# Design review: a minibinder against Gem-associated protein 2

The target is Gem-associated protein 2: MRFGRGFRSLRTSEDASGILEAGPVSDLACAGGLVVFPALGTAYGASFDPQLSGCQPAPEGYSPTLQWQQQQVAQFSVVRQSVNRHRSHWKSQQLDSNVTMPKSEDEEGWKKFCLGERLCAEGAVGPAKNESPGIDYIQIGFPPLLSIVSRMNQATVTSVLEYLSNWFGERDFTPELGRWLYALLACLEKPLLPEAHSLIRQLARRCSEVRLLVDSKDDERVPALNLLICLVSRYFDQRDLADEPS

The starting binder is: QSLFELILEELRKQFLAQIKKAIQAIMSSGGGEPSEEQLKEIKNIEEDFKLQEKILKRFEKFEQ

Backbone model:
Amino acid sequence: MRFGRGFRSLRTSEDASGILEAGPVSDLACAGGLVVFPALGTAYGASFDPQLSGCQPAPEGYSPTLQWQQQQVAQFSVVRQSVNRHRSHWKSQQLDSNVTMPKSEDEEGWKKFCLGERLCAEGAVGPAKNESPGIDYIQIGFPPLLSIVSRMNQATVTSVLEYLSNWFGERDFTPELGRWLYALLACLEKPLLPEAHSLIRQLARRCSEVRLLVDSKDDERVPALNLLICLVSRYFDQRDLADEPS
Amino acid sequence: QSLFELILEELRKQFLAQIKKAIQAIMSSGGGEPSEEQLKEIKNIEEDFKLQEKILKRFEKFEQ
């Protein structure tokens, strides 16, 4: 929890969110646990009130169909089965000599490893760094290779989910981030430990918030964010977070 | 050509190199008839690459 600053950047919400959801509105919480508490009603704006524990609704035309969502869950289930079935095989493979995984506790190291020094740099460098010969994974980040993710135990999977979620809490969605989040979710074992449960719910909420900022329903970020919300809400059974078909 | 496409091409090159080595091992074992273990190794290499590609490509395009 205290190591997930991106998810806990809403410190004012942690003062009330857990307690208020368990408090006097528990009967109203049966209607989704998303009822705005009277003491904190519209003062927070329903869209960004962490005490509601819900996702921001998709804008008109952004919401995925139920059929699409069911297809994504089915595909994800197959991916997870394959990852679990072949994990020992991938662990036996020699890591490339250029791959050095950060220590589990090294948040900045993991952010740079997954996303690259280019994405992690604030004040973005200009385009001065054109195509160097070969692929510079230090600059662009390592992709979530099966040989890499198979070596991550559940504590590390959960930690890296937290680190990338912290980064995402301050930044826009990128394909590099999305690939890592997808791969980590594929490696996350069920039943979820409380920390992992909280992290993926916050991830889905953040995806819904970022989706509101995307200017066009045809932007490639829309289906990417919809996918992550769909996996958390429907595969990991957090149904109160699911997009409703329009 | 995007940087992501270059990454996929590199992974495909590594996949083809692994397949080539596996085939060369079969040819070196004298007779050209692969063992069940050798056939399983090739299948595993192909399945690993397909799975890796599937994971990485999840964020190319989606139709809702």
């Amino acid at each position: 929890m205290r190591f997930g600053r991106g998810f806990r950047s809403l410190r004012t919400s942690e003062d009330a969110s857990g307690i208020l959801e368990a408090g006097p509105v528990s009967d109203l919480a049966c209607a989704g646990g998303l009822v705005v508490f009277p003491a904190l009603g519209t003062a927070y704006g329903a869209s960004f009130d962490p005490q509601l524990s819900g996702c921001q609704p998709a804008p008109e035309g952004y919401s995925p169909t139920l059929q699409w969502q069911q297809q994504q869950v089915a595909q994800f289930s197959v991916v997870r089965q394959s990852v679990n079935r072949h994990r020992s095989h991938w662990k036996s493979q020699q890591l490339d000599s250029n791959v050095t995984m950060p220590k589990s506790e090294d948040e900045e190291g993991w952010k740079k490893f997954c996303l690259g020094e280019r994405l992690c740099a604030e004040g973005a460098v200009g385009p001065a760094k054109n195509e160097s010969p070969g692929i510079d994974y230090i600059q662009i980040g390592f992709p979530p290779l099966l040989s890499i993710v198979s070596r991550m135990n559940q504590a590390t999977v959960t930690s890296v989910l937290e680190y990338l979620s912290n980064w995402f809490g301050e930044r826009d969605f990128t394909p590099e981030l999305g690939r890592w989040l997808y791969a980590l979710l594929a490696c996350l074992e069920k039943p979820l430990l409380p920390e992992a449960h909280s992290l993926i719910r916050q991830l889905a909420r953040r995806c819904s918030e970022v989706r509101l900022l995307v200017d066009s329903k045809d932007d490639e970020r829309v289906p990417a964010l919809n996918l992550l919300i769909c996996l958390v809400s429907r595969y990991f059974d957090q149904r109160d977070l699911a997009d409703e078909p329009s | 050509q995007s940087l992501f496409e270059l990454i996929l091409e590199e992974l495909r090159k590594q996949f083809l190199a692994q397949i080539k080595k596996a085939i060369q091992a079969i040819m070196s074992s004298g007779g050209g008839e692969p063992s069940e273990e050798q056939l399983k190794e090739i299948k595993n290499i192909e399945e690993d690459f397909k799975l890796q590609e599937k994971i990485l490509k999840r964020f190319e395009k989606f139709e809702q």

Every verdict on binding comes from a predicted interface, with structures and outcomes alike computed rather than measured.

## Trial 1: F62H

F62H, near the end of the binder's second helix, is a large predicted loss against the starting design, which remains the template (the best design so far). Binder F62 rests against target W68, P223 and L227, whereas the histidine variant cannot be placed reliably on the target. A smaller, more polar ring is probably a poor partner for these nonpolar side chains.

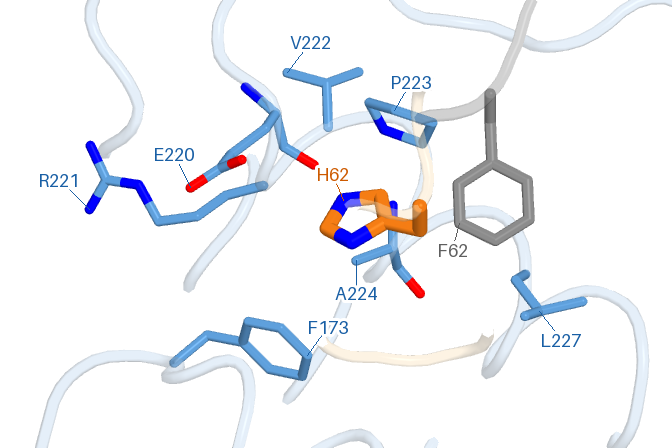
F62H is overlaid on the earlier pose near target P223 and L227, with the old side chain gray, the new one orange and target residues blue. Throughout, dashed lines are the polar contacts of just the one model drawn; the text follows the consensus of the predictions, so the two can differ.

## Trial 2: F59K

The modelled interface deteriorates sharply with F59K in helix 2, and the substitution is dropped. Binder F59 sits among target F173, G178, R179, Y182, A224, L227 and L228, a mostly hydrophobic pocket. With lysine, no dependable binding mode emerges. The likely cost is twofold: the pocket loses its aromatic ring, and a positive charge would have to be buried beside target R179.

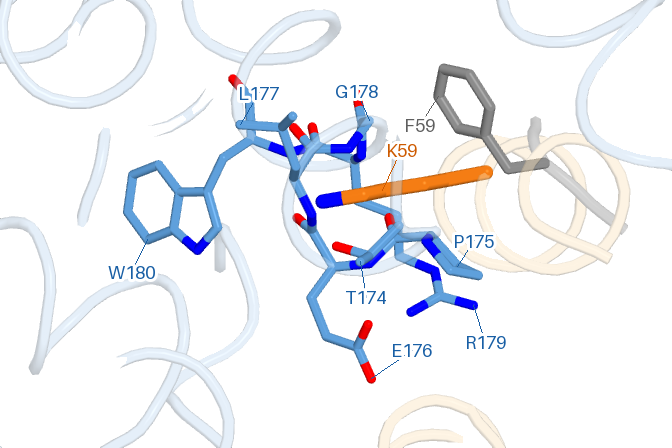
F59K is superimposed on the earlier pose beside target P175, G178 and R179.

## Trial 3: K54Y

K54Y, in helix 2, ranks better and becomes the template. Binder K54 lies against target V79; tyrosine keeps that contact and adds a hydrogen bond to target Q75. Nearby, binder F59 gains target P175, while binder I55 loses target L146. Tyrosine plausibly suits this mixed surface because it offers a ring to the valine and a hydroxyl to the glutamine.

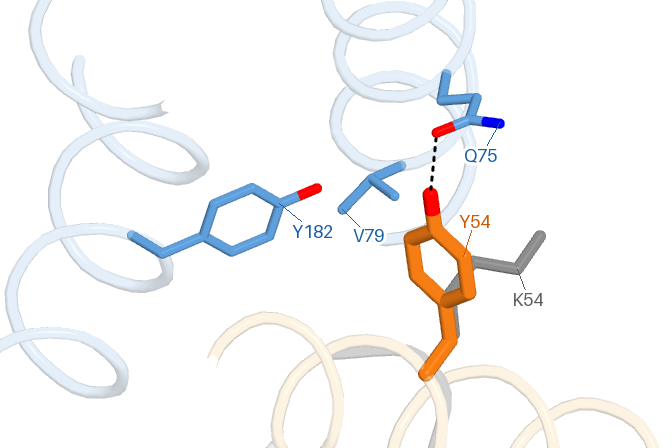
K54Y is shown with target Q75, V79 and Y182.

## Trial 4: Q52F

Q52F, also in helix 2, is predicted to be strongly deleterious and is not kept. Binder Q52 hydrogen-bonds to the target backbone at P144 and L146 while lying against L145 and L146. Phenylalanine touches all three residues but cannot make those bonds.

The binder shifts, and among other changes its D48 loses a hydrogen bond to target H89 and its I7 leaves target Y137. Although the site looks hydrophobic from its side chains, its backbone groups appear to need a polar partner.

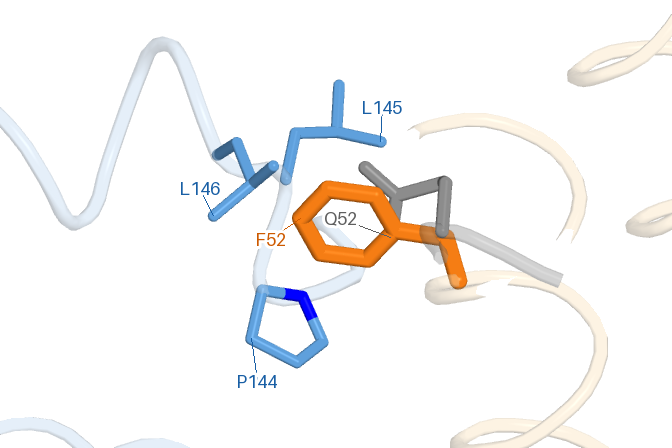
Q52F is shown against target P144, L145 and L146.

## Trial 5: L51Q

L51Q is expected to reduce affinity greatly, so the template stands. From helix 2, binder L51 nestles among target V79, S82, V83, W90 and L146. The glutamine variant yields no trustworthy pose. The two side chains are similar in size, which points to polarity as the problem: an amide would give up water here with little hydrogen bonding in return.

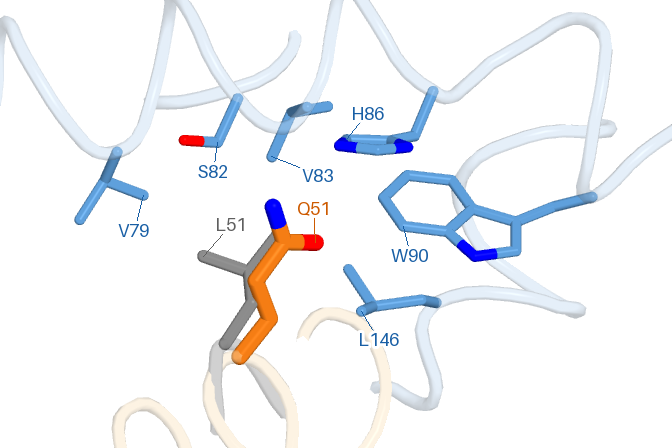
L51Q is overlaid on the earlier pose among target V79, S82, V83, W90 and L146.

## Trial 6: F62H

Made this time on the template carrying Y54, F62H ranks worse and is again discarded. In this template binder F62 only grazes target A224, and histidine holds no consistent contact at all. Binder L6 picks up target I135 elsewhere. Such small contact changes explain little, but two losses in different backgrounds suggest that histidine is too polar for this end of the helix.

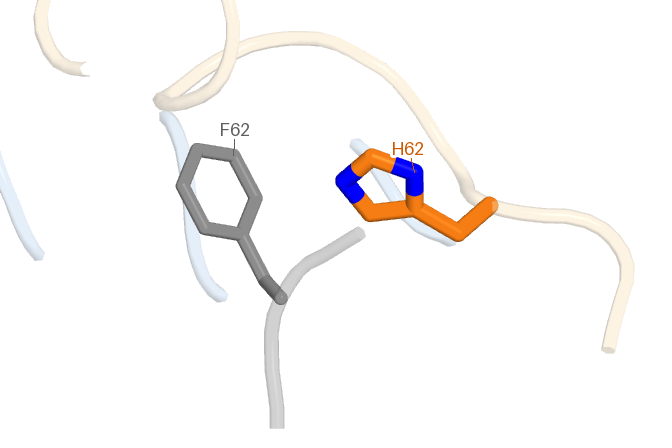
F62H is shown with the old binder laid onto the new pose and no target residue near enough to draw.

## Trial 7: R58S

A large predicted loss follows from R58S in helix 2, and arginine stays. Binder R58 hydrogen-bonds to target Q72 and lies along target Y182 and L227. The serine variant has no reliably modelled position on the target. Serine can form hydrogen bonds too, but it is presumably too short to reach the glutamine or to replace the packing of a long side chain.

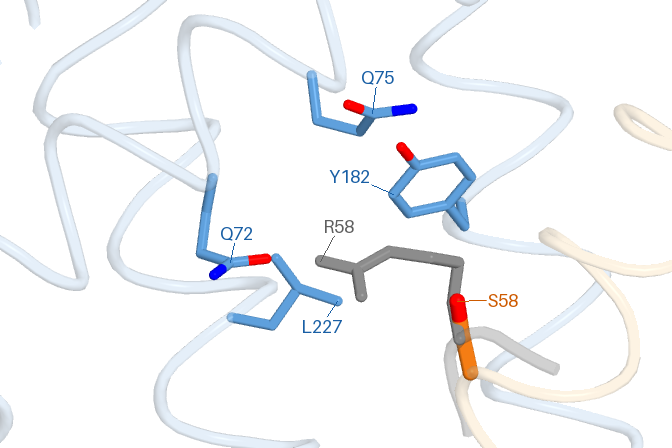
R58S is shown with target Q72, Q75, Y182 and L227.

## Trial 8: Q64F

With Q64F at the binder's C-terminus, the modelled interface deteriorates, leaving the template unchanged. Binder Q64 lies beyond the helix and has no lasting target contact, and phenylalanine merely brushes target A224. Meanwhile the pose moves: binder D48 and L51 both lose interactions with target W90, and binder F59 loses target L228. The added ring seems to disturb existing contacts without finding a pocket of its own.

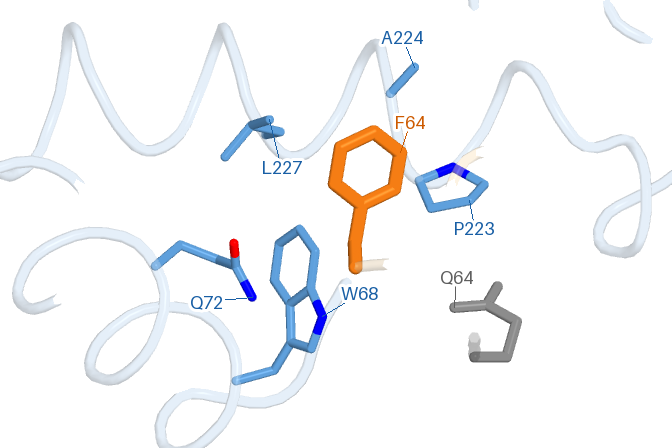
Q64F is shown near target W68, P223, A224 and L227, with the old binder laid onto the new pose.

## Trial 9: F59Y

F59Y is predicted to be neutral, and the template keeps phenylalanine. Tyrosine fills much the same pocket, retaining target F173, P175, G178, R179, Y182, A224 and L227 but losing L228 as the pose adjusts. It hydrogen-bonds to the backbone of target A224, and its own backbone bonds to target R179. These bonds may simply repay the cost of accommodating a hydroxyl. Set beside F59K, the result suggests that the aromatic ring is what matters.

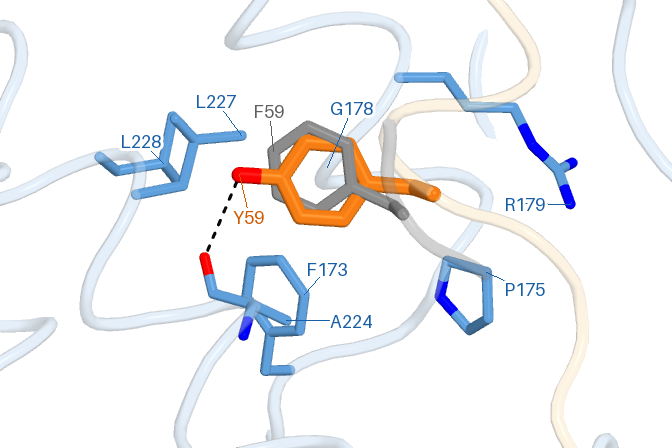
F59Y is shown among target F173, P175, R179, A224, L227 and L228.

## Trial 10: E47S

E47S, in helix 2, ranks far worse and is set aside. Binder E47 makes only glancing contact with target H86; serine makes none that persists, and the binder changes position. The contacts do not account for so large an effect. Loss of the negative charge or serine's lower helix propensity could contribute, but neither is established.

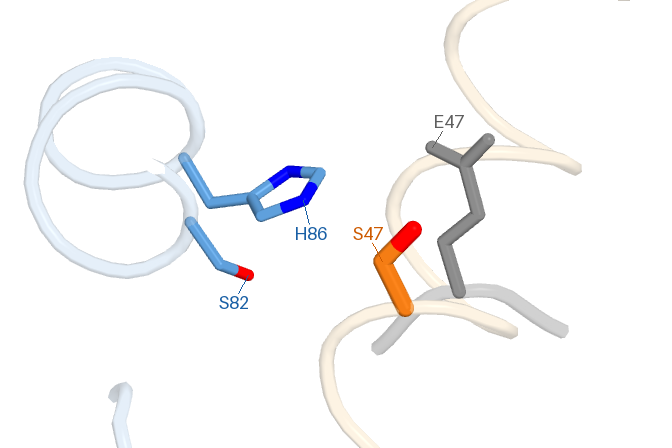
E47S is shown near target S82 and H86.

## Trial 11: L56I

The helix 2 substitution L56I is expected to reduce affinity substantially, so leucine is retained. Binder L56 sits against target P143 and P144, whereas isoleucine meets target R179 instead. In the altered pose, binder N44 gains a hydrogen bond to target H86, but helix 1 suffers: binder F4, I7 and L11 lose target R179, Y137 and L145, respectively. Isoleucine branches closer to the backbone than leucine, and that shape may keep the two helices from seating together on the target.

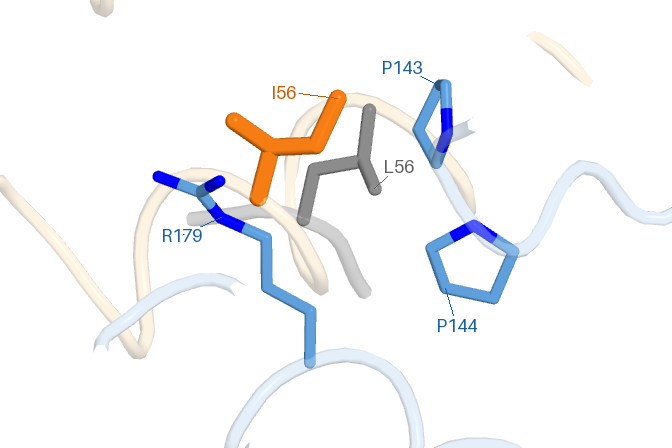
L56I is shown with target P143, P144 and R179.

## Trial 12: I7F

In helix 1, I7F brings a large predicted loss and is not carried forward. Binder I7 fits against target I135, Y137 and I140. Phenylalanine keeps the first two but trades I140 for P143, and the binder is displaced. Binder L11 loses target L145, binder L51 loses target V83, and binder Q52 loses its bond to the backbone of target P144. The ring is probably too bulky for this patch, even though it is suitably hydrophobic.

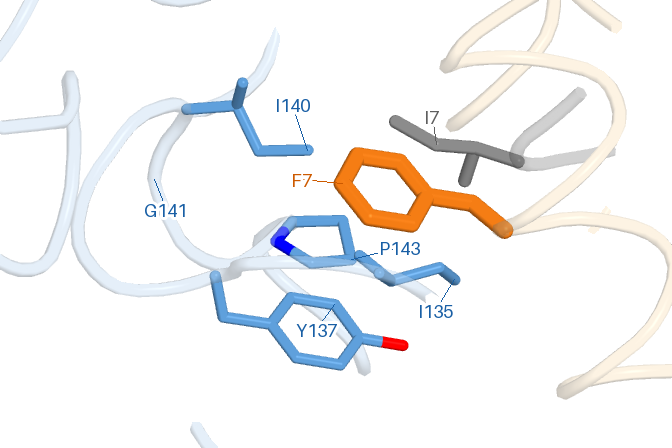
I7F is shown against target I135, Y137, I140 and P143.

## Trial 13: F4E

The modelled interface deteriorates severely with F4E in helix 1, and the template is unchanged. Binder F4 leans on target R179, and glutamate replaces that packing with a salt bridge to the same residue. Farther away, binder N44 gains target H86, but binder D48 loses its bond to target H89 and binder L51 loses target S82 and V83. A salt bridge must compete with water, so it may be worth less here than an aromatic face against the arginine.

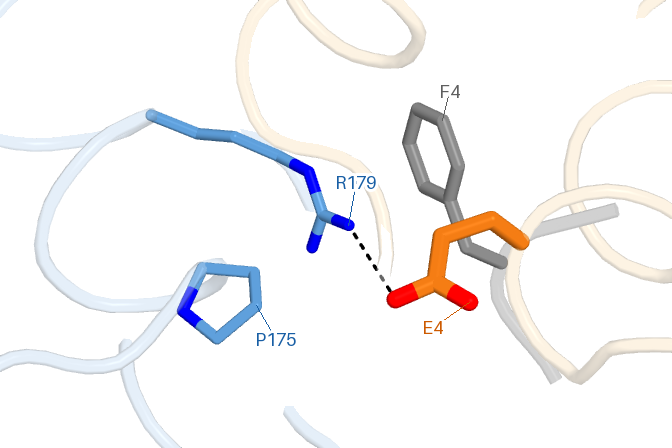
F4E is shown beside target P175 and R179.

## Trial 14: F62L

F62L is predicted to be beneficial and joins K54Y in the template. Where binder F62 only skims target A224, leucine settles against target F173, P175, E220 and R221. Binder L56 gains target R179 and binder L6 gains target I135, while binder D48 exchanges target H89 and W90 for H86.

Leucine apparently fits a patch that the rigid phenyl ring does not occupy. Histidine is also smaller than phenylalanine yet ranks worse, so nonpolar character and shape probably count for more than size alone.

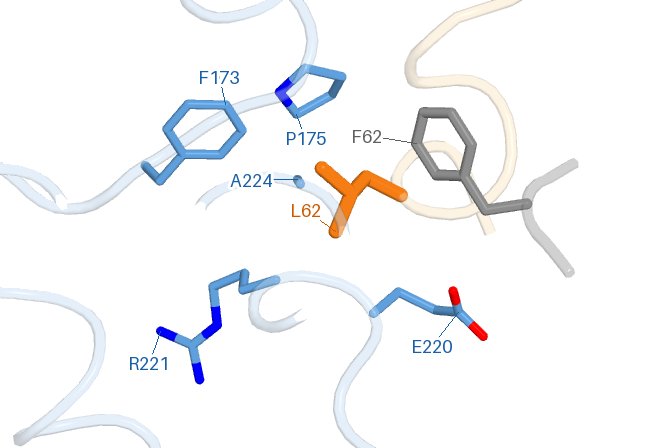
F62L is shown with target F173, P175, E220, R221 and A224, with the old binder laid onto the new pose.

## Trial 15: I55R

I55R, in helix 2, ranks far worse than the new template and is rejected. Binder I55 bridges target V79 and Y182, and the arginine variant cannot be positioned with confidence. A long, charged side chain probably finds neither room nor a compensating charge in this hydrophobic part of the interface.

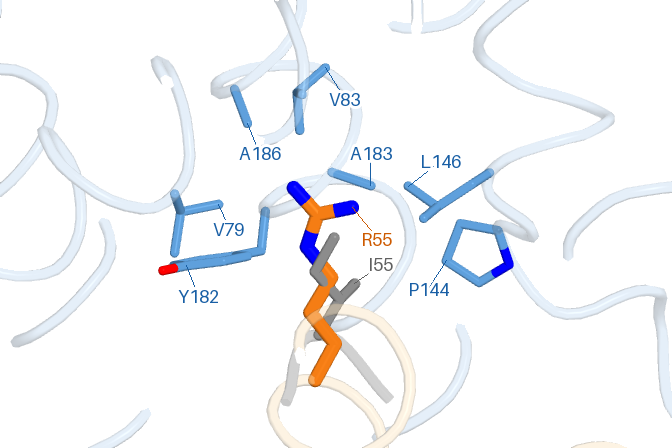
I55R is superimposed on the earlier pose near target V79, L146 and Y182.

## The resulting design: K54Y and F62L

The best design carries K54Y and F62L, ranks far better than the start and has a confidently predicted interface. Its sequence is: QSLFELILEELRKQFLAQIKKAIQAIMSSGGGEPSEEQLKEIKNIEEDFKLQEYILKRFEKLEQ

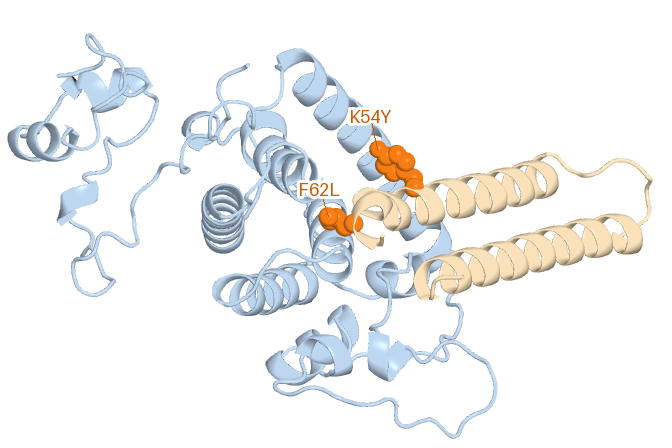
The whole final complex is shown with the target pale blue, the binder pale orange and the side chains from K54Y and F62L as orange spheres.

## What the predictions favor

The predictions favor a hydrophobic face on binder helix 2. Position 59 calls for an aromatic ring, phenylalanine or tyrosine, in the pocket around target F173, Y182 and L227. Binder L51 and I55 supply aliphatic packing around target V79, and position 56 prefers leucine to isoleucine beside target P143 and P144. Leucine is the best residue tried at binder position 62. Tyrosine outranks lysine at binder position 54, although in the final model it keeps only its contact with target V79, so the bond to target Q75 may be dispensable.

Polar side chains are favored where they reach specific partners: binder Q52 at the target backbone of P144 and L146, and binder R58 at target Q72. Binder E47 is also worth keeping, and in the final model it forms a salt bridge with target R85. On helix 1, the preferred residues are a compact hydrophobe at position 7, against target I135, Y137 and I140, and phenylalanine at position 4, against target R179.

The predictions disfavor the polar or charged replacements tried at binder positions 4, 51, 55, 59 and 62, phenylalanine at 7, 52 and 64, and shortening to serine at 47 and 58. A new local contact is not enough for a predicted gain, since several substitutions make one while the binder loses contacts elsewhere.